# Nanobody variants against a bacterial SHSP domain-containing protein

Target, a bacterial SHSP domain-containing protein: MDDFDRRILEEFKELERQMGRMLRSSSLSRAIPMTSTSGWQPAVDVYETTEDIIVLMDTAGIEIKHLAITAENKRITVEGRRNLPKRGNVCCIHQLEIEMGYFKRTISFPVSVKFSEPAFSCQNGILEIRLPKENKSCSVP

Starting nanobody (numbered sequentially, like the target): QVQLQESGGGLVQPGGSLRLSCAASGTIISENTMGWYRQAPGKERELVASISPEGFLLYAESVEGRFTISRDNVKNTLYLQMNSLKPEDTAMYYCRDQNTNSWGQGTQVTVSS

Predicted starting complex, target first:
Amino acid sequence: MDDFDRRILEEFKELERQMGRMLRSSSLSRAIPMTSTSGWQPAVDVYETTEDIIVLMDTAGIEIKHLAITAENKRITVEGRRNLPKRGNVCCIHQLEIEMGYFKRTISFPVSVKFSEPAFSCQNGILEIRLPKENKSCSVP
Amino acid sequence: QVQLQESGGGLVQPGGSLRLSCAASGTIISENTMGWYRQAPGKERELVASISPEGFLLYAESVEGRFTISRDNVKNTLYLQMNSLKPEDTAMYYCRDQNTNSWGQGTQVTVSS
């Protein structure tokens, strides 16, 4: 093996090491959820008022009839599926950033909620889940 | 004049299945948030499952993966499929129309140990 071939091999090994570190990084793993058992995760904001916990979720392109919410006192779990329209005969992919397929996301609250009268709305692809708190007070000073 | 009539309860062994039905009149269940609730002796009535007009589903965590709420808009009937039943599921089960705050009479589900 000459010096040129050895240098090329070492460069490929270094690139493989760098790629391995990038894929194991928590921030890169979050951006490319290849090993998640829950699938991908929709973006979520959680607000607290004196009366309610309000969960906002980006549900653009998510099929409402397959969207299920599981509730208990201090958390909810939202699961569903996003399917984008089929594209014709694709010969090359230049960029993939839109996550699709099955998802399951669990959201925890610092306060207990009563979910006996849930309220849902969805406008412009944003799902709002409104859950009354057990105690009408803010948890943060 | 809203009337909700539950049926399909009974005695079942652990791991068994039941399907509850709620026949509605005086209301259109596809336009309202409908729910199944249960009350065990000595406990508060709790929500088991809910379906909104848009089709959003909510389940109590205690029944997740085992129970399925559905509706038949032609028959104006709400359903609860209960699988993998446990003794803890023993309760009186009620159908509710949340928009009119109407309740059925209830149907007993008993899971023997």

All structures and effects on binding come from computed predictions, not measurements.

## CDR3 and the Glu117 loop

The predicted affinity conferred by R96T trails that of the template, here the starting nanobody. Arg96 in CDR3 forms a salt bridge with the target's Glu117, whereas the short, neutral threonine makes no steady contact. The hydrogen bond from framework Tyr37 to the target's Ser116 backbone also goes, suggesting that the arginine helps hold this loop.

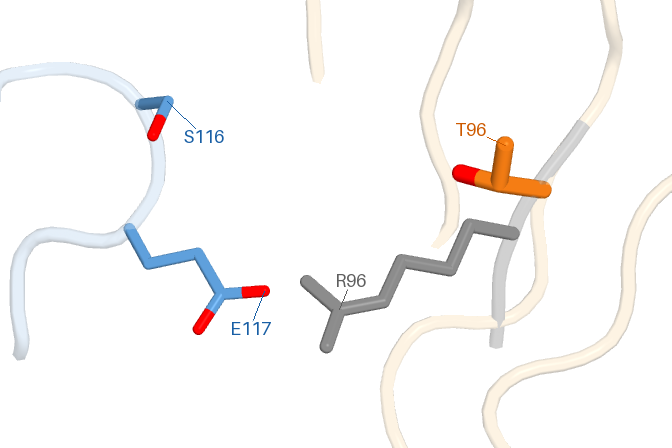
R96T near the target's Ser116 and Glu117, with the old side chain gray, the new one orange and target residues blue. Throughout, dashed lines are the polar contacts of just the one model drawn; some don't hold up in repeat predictions, and the text doesn't count them.

## CDR2, CDR1 and the surface around Phe120

S50G, S52R and F56L together on the binder: predicted binding sharply down against the template. In the template, Phe56 rests on a hydrophobic target patch of Ile64, Leu67, Phe120, Cys122 and Leu127, while Ser50 and Ser52 graze the target's Pro118 and Phe120. The variant has no reliable modelled pose, so the responsible substitution is unclear.

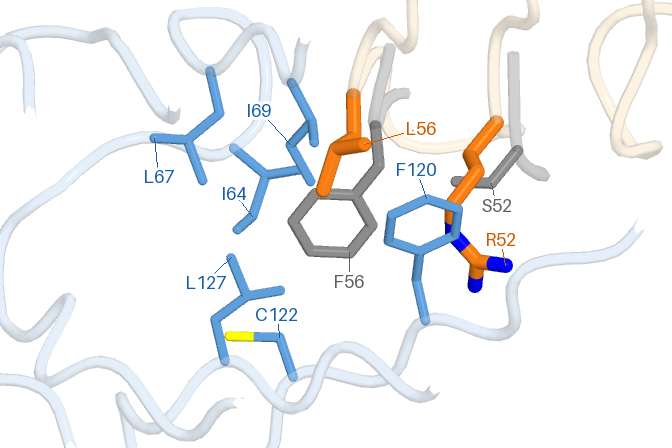
F56L and S52R beside the target's Ile64, Leu67, Phe120 and Leu127.

Our model suggests that combining S50Y, S52N and F56E severely hinders recognition of the target. Again, no convincing binding mode emerges. A carboxylate on the hydrophobic patch and a bulky ring in place of Ser50 are both plausible liabilities.

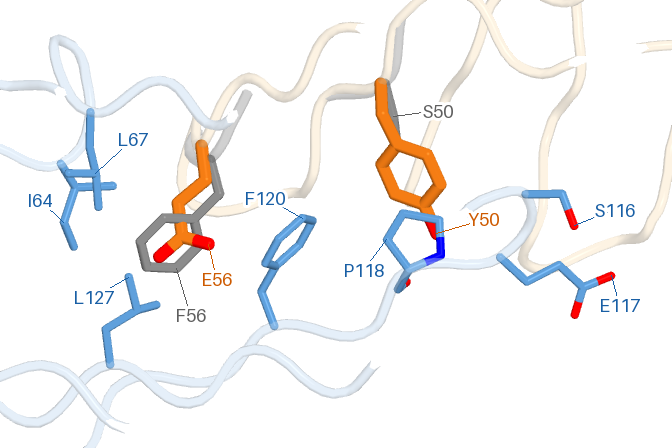
F56E and S50Y laid onto the template's pose, near the target's Ile64, Leu67, Pro118 and Phe120.

The L57R variant is expected to bind more avidly than the template. Leu57 offers just a backbone hydrogen bond to the target's Ile69 strand. Arginine keeps it and adds hydrogen bonds to the backbone of the target's Lys65 and Leu67, which probably explains the gain. This variant becomes the template.

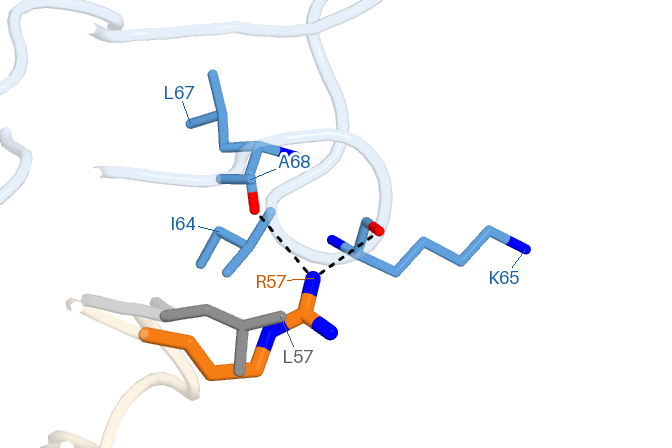
L57R beside the target's Lys65, Leu67 and Ala68.

The computed effect of T33F on binding is negative. Thr33 in CDR1 only brushes the target's Pro118, while phenylalanine packs against Ala119 and Phe120. The added contact does not explain the decline, and threonine stays.

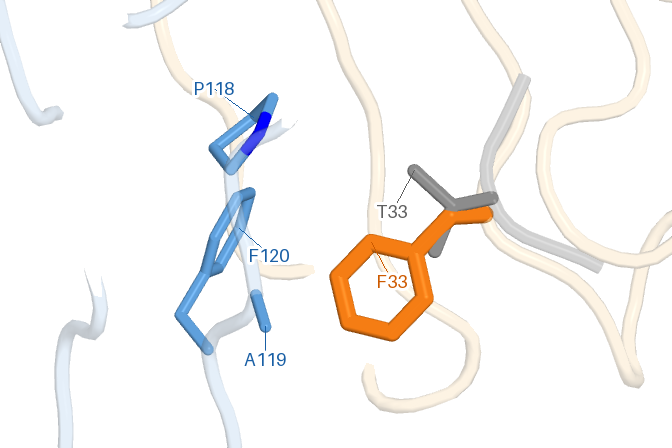
T33F near the target's Pro118, Ala119 and Phe120.

The modelled affinity conferred by S50T with S52D falls short of the template's. Ser52 lies against the target's Phe120, but aspartate hardly reaches it, and Thr50 only skims Pro118. The binder's Gln98 also loses its hydrogen bond to the Pro118 backbone. Extra bulk or charge may fit poorly on this nonpolar surface.

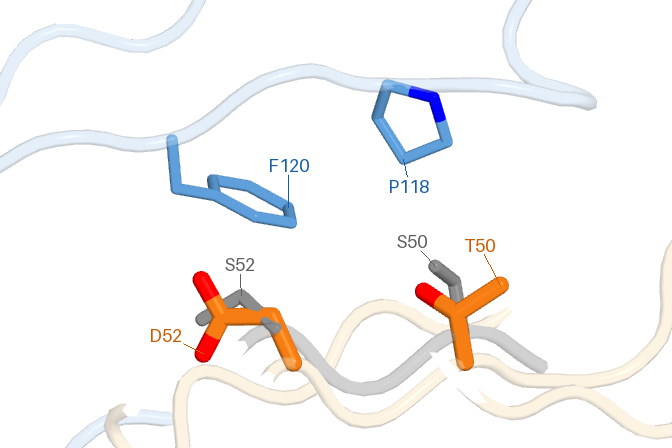
S50T and S52D facing the target's Pro118 and Phe120.

L58Y on the binder: predicted binding steeply down. Leu58 sits among the target's Ile69, Ala71, Pro118 and Phe120. Tyrosine keeps these neighbours and even hydrogen-bonds to the target's Phe115 backbone, but the binder's Ala60 loses contact with Phe115. The pocket may be too tight for the ring, or unsuited to burying a hydroxyl.

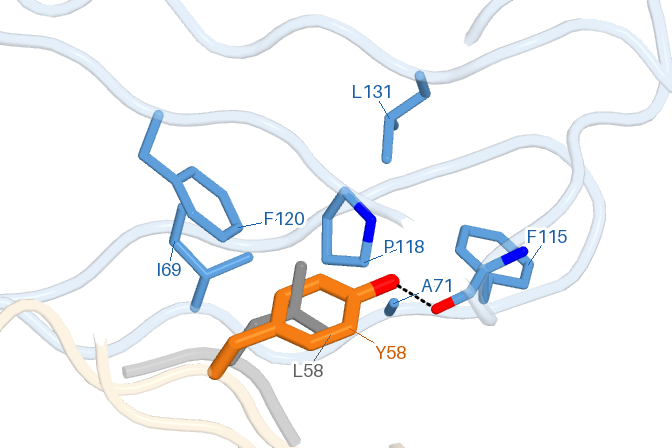
L58Y among the target's Ile69, Ala71, Phe115, Pro118 and Phe120.

Our model indicates that F56Y, R57L and L58F together hinder recognition. Tyr56 loses the target's Cys122, Leu57 gives up the arginine's side-chain hydrogen bonds, and Phe58 extends to the target's Phe115 while framework Leu47 loses touch with it. Undoing L57R could account for the drop, so the aromatic substitutions cannot be judged separately.

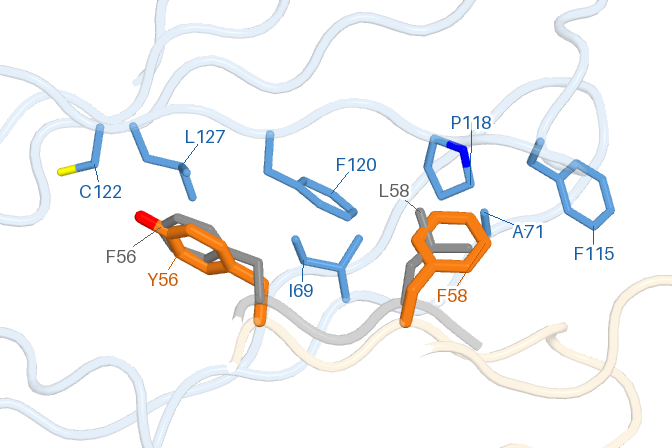
F56Y and L58F near the target's Ile69, Phe115, Phe120 and Cys122.

The variant carrying T33F, F56V and R57V should, by prediction, bind more avidly than the template. Val56 trades the target's Cys122 and Leu127 for Ile69, keeping Ile64, Leu67 and Phe120. Val57 rests on the target's Ala68, and Phe33 on Phe120. The binder's Glu54 now meets Ser121 and hydrogen-bonds to the Cys122 backbone, perhaps because the smaller residue at 56 lets CDR2 settle closer. No substitution is isolated, and all three enter the template.

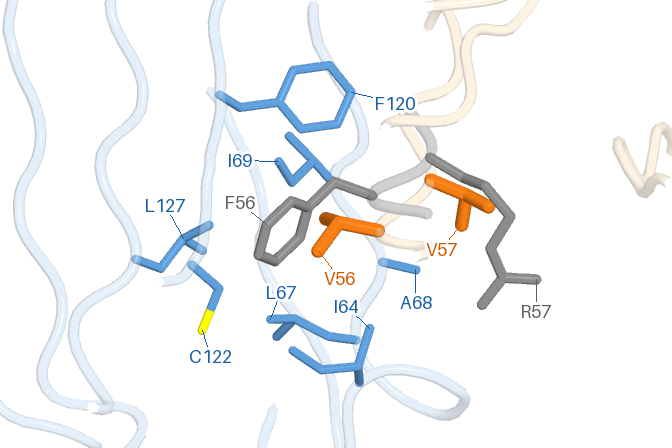
F56V and R57V beside the target's Ile64, Leu67, Ala68, Ile69 and Phe120.

## CDR3 and the edge of the Ile69 strand

The predicted effect of Q98R on binding is roughly neutral. Like Gln98, arginine hydrogen-bonds to the target's Pro118 backbone, and it also leans on Glu117. That exposed contact apparently adds little, so the template keeps glutamine.

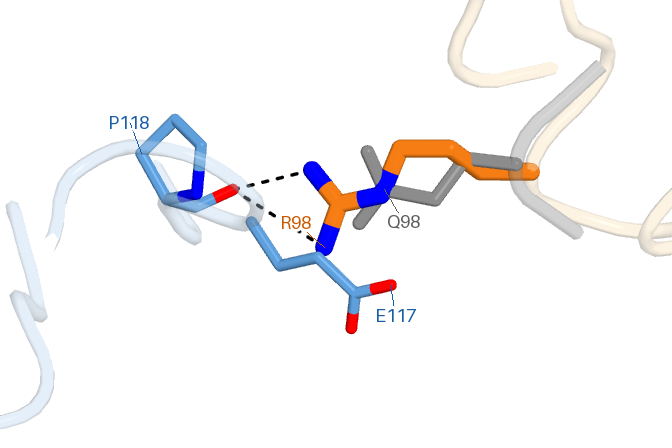
Q98R beside the target's Glu117 and Pro118.

The computed affinity conferred by V57R about equals that of the template, which is retained. Arginine exchanges valine's packing on the target's Ala68 for a hydrogen bond to the Lys65 backbone, seemingly an even trade. Since T33F alone is unfavorable, this points to F56V as the likely source of the earlier three-substitution gain.

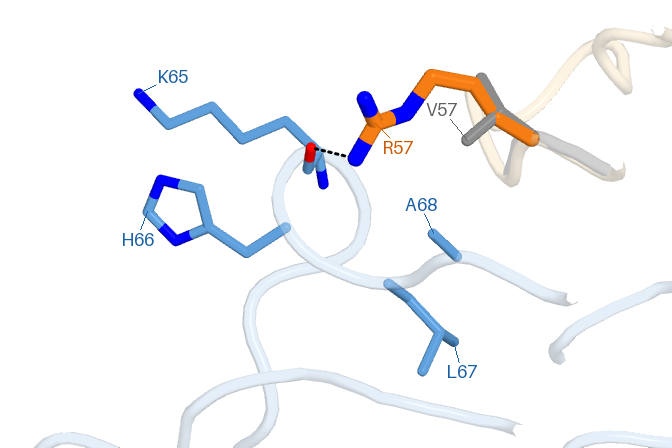
V57R alongside the target's Lys65, His66, Leu67 and Ala68.

V56Y, V57R and N101D on the binder: modelled binding far below the template. Tyr56 reaches the target's Cys122 and Leu127 but loses Ile69, and the binder's Glu54 lets go of Ser121 and Cys122. Arg57 bonds to the target's backbone, while CDR3 position 101 makes no steady contact before or after. With V57R neutral alone, the large ring at 56 is the main suspect.

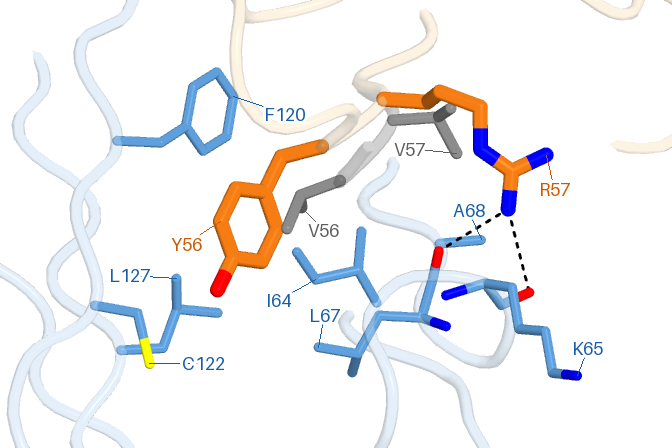
V56Y and V57R near the target's Ile64, Lys65, Leu67, Phe120 and Cys122.

Our model suggests that V57R, Q98R and N101D together barely affect recognition, and the template stands. Arg57 again bonds to the target's Lys65 backbone, Arg98 forms a salt bridge with Glu117 to no net benefit, and Asp101 stays clear of the interface. Tolerance of V57R and N101D here further implicates Tyr56 in the previous variant.

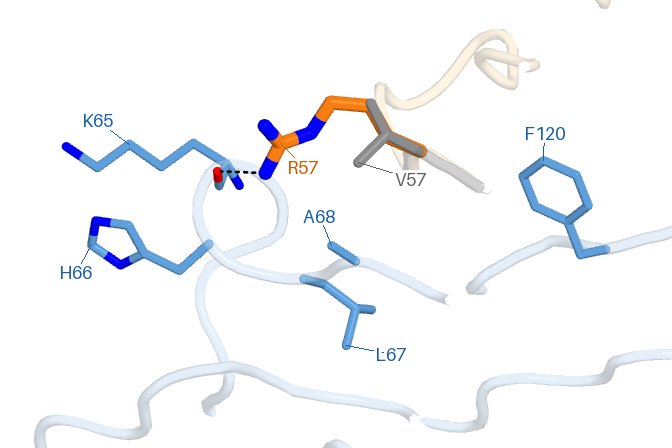
V57R beside the target's Lys65, Leu67 and Ala68.

The variant with F33T and V57P is predicted to bind more avidly than the template. Proline packs on the target's Leu67 as well as Ala68 and keeps the backbone bond to Ile69, evidently through its carbonyl, since it has no amide hydrogen. Its ring may also stiffen CDR2. The restored Thr33 only grazes the target's Phe120, and the binder's Glu54 swaps its hydrogen bond to Cys122 for packing. Either substitution may contribute, and both pass into the template.

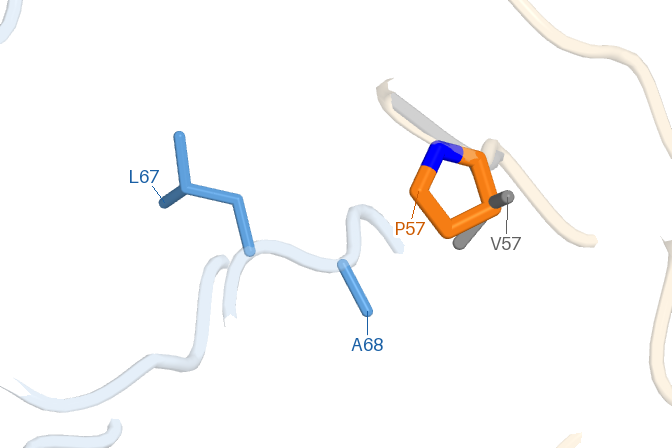
V57P against the target's Leu67 and Ala68.

## Across CDR2

The computed effect of E54W, V56Q and Y59G on binding is strongly negative, with no dependable pose. In the template, Glu54 lies on the target's Ser121 and Cys122, Val56 covers the hydrophobic patch, and the Tyr59 backbone pairs with Ile69 and Ala71. A bulky tryptophan, a polar glutamine and a flexible glycine could each upset these contacts.

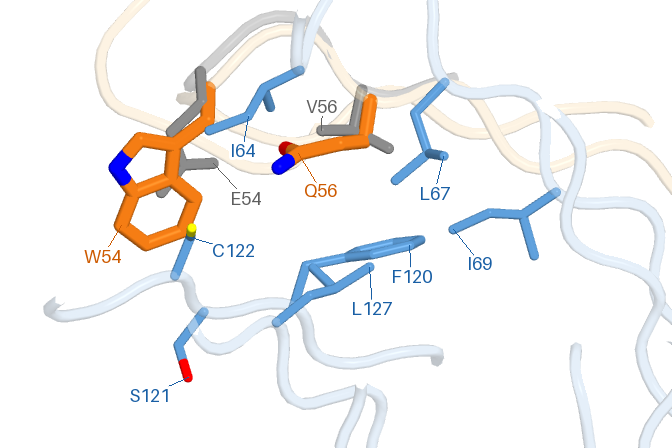
V56Q and E54W near the target's Ile64, Leu67, Phe120, Ser121 and Cys122.

The predicted affinity conferred by S52E, L58V and Y59W lags far behind the template's. The model cannot place this variant with confidence, so any explanation is tentative. Glutamate would bring charge next to the target's Phe120, valine may underfill the pocket that Leu58 occupies, and tryptophan may disturb the strand pairing.

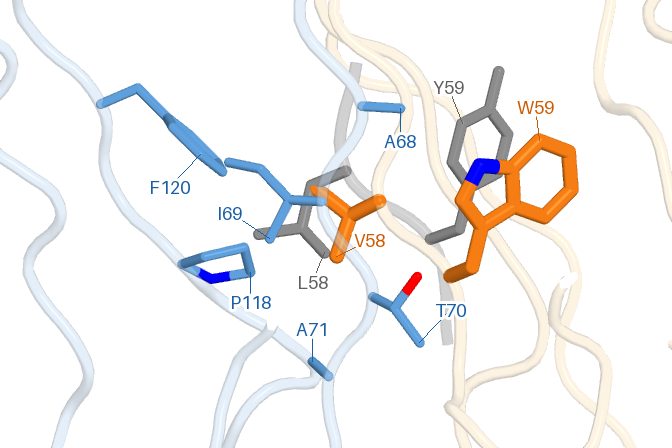
L58V and Y59W near the target's Ile69, Ala71, Pro118 and Phe120.

S50T, S52D and E54G on the binder: expected binding much lower than the template's. Thr50 shifts from the target's Phe120 to Pro118, Asp52 presses a charge against Phe120, and Gly54 forfeits the packing on Ser121 and Cys122. The binder's Pro57 also loses the target's Leu67. The serine substitutions are unfavorable in an earlier template too, and removing the Glu54 side chain may compound the loss.

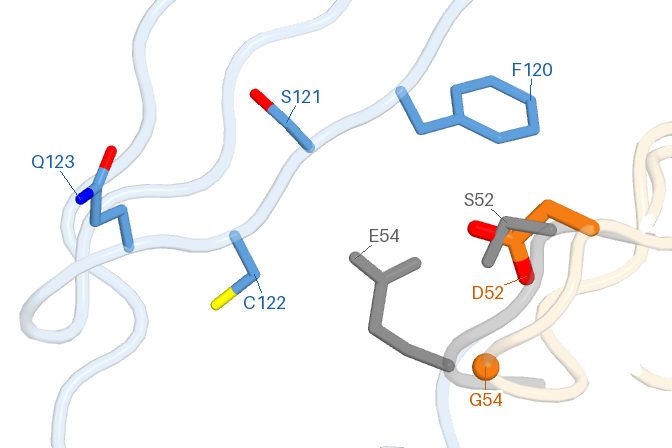
E54G and S52D near the target's Phe120, Ser121 and Cys122.

## The complex and the target's preferences

The best design differs from the starting nanobody only by F56V and L57P. It has a confidently modelled interface and is predicted to bind far better.

Final sequence: QVQLQESGGGLVQPGGSLRLSCAASGTIISENTMGWYRQAPGKERELVASISPEGVPLYAESVEGRFTISRDNVKNTLYLQMNSLKPEDTAMYYCRDQNTNSWGQGTQVTVSS

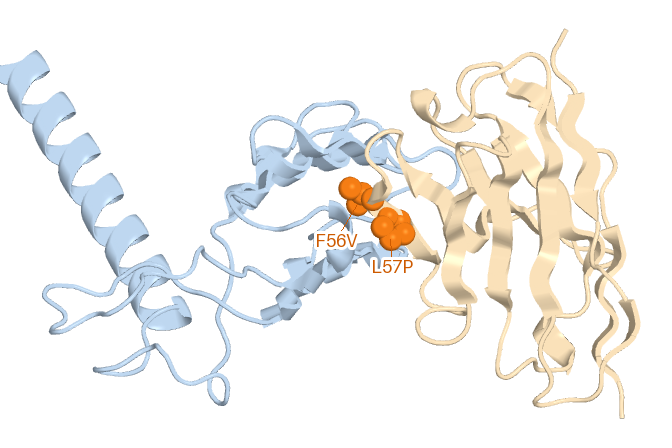
The final complex, with the target pale blue, the binder pale orange and the side chains that differ from the start as orange spheres.

The predictions favor a CDR2 that pairs its backbone with the target's Ile69 and Ala71 through binder positions 57 and 59, continued by framework Glu61. Compact hydrophobic side chains suit the adjoining surface: valine at 56 on Ile64, Leu67, Ile69 and Phe120, and leucine at 58 among Ile69, Ala71, Pro118 and Phe120. Position 57 accommodates arginine or valine, but the best design has proline.

The favored binder also keeps small, neutral serines at 50 and 52 against the target's Phe120, Glu54 against Ser121 and Cys122, and Arg96 paired with Glu117. Framework Tyr37 and Leu47 support the target's loop from Phe115 to Pro118. Extra positive charge at 98 brings no predicted gain.

The predictions argue against tyrosine at 58, losing Arg96 and, less directly, tyrosine at 56 or charge beside the target's Phe120. Fit appears to matter more than added contact, since larger rings at 33 and 58 touch more of the target yet, as single substitutions, lower predicted binding.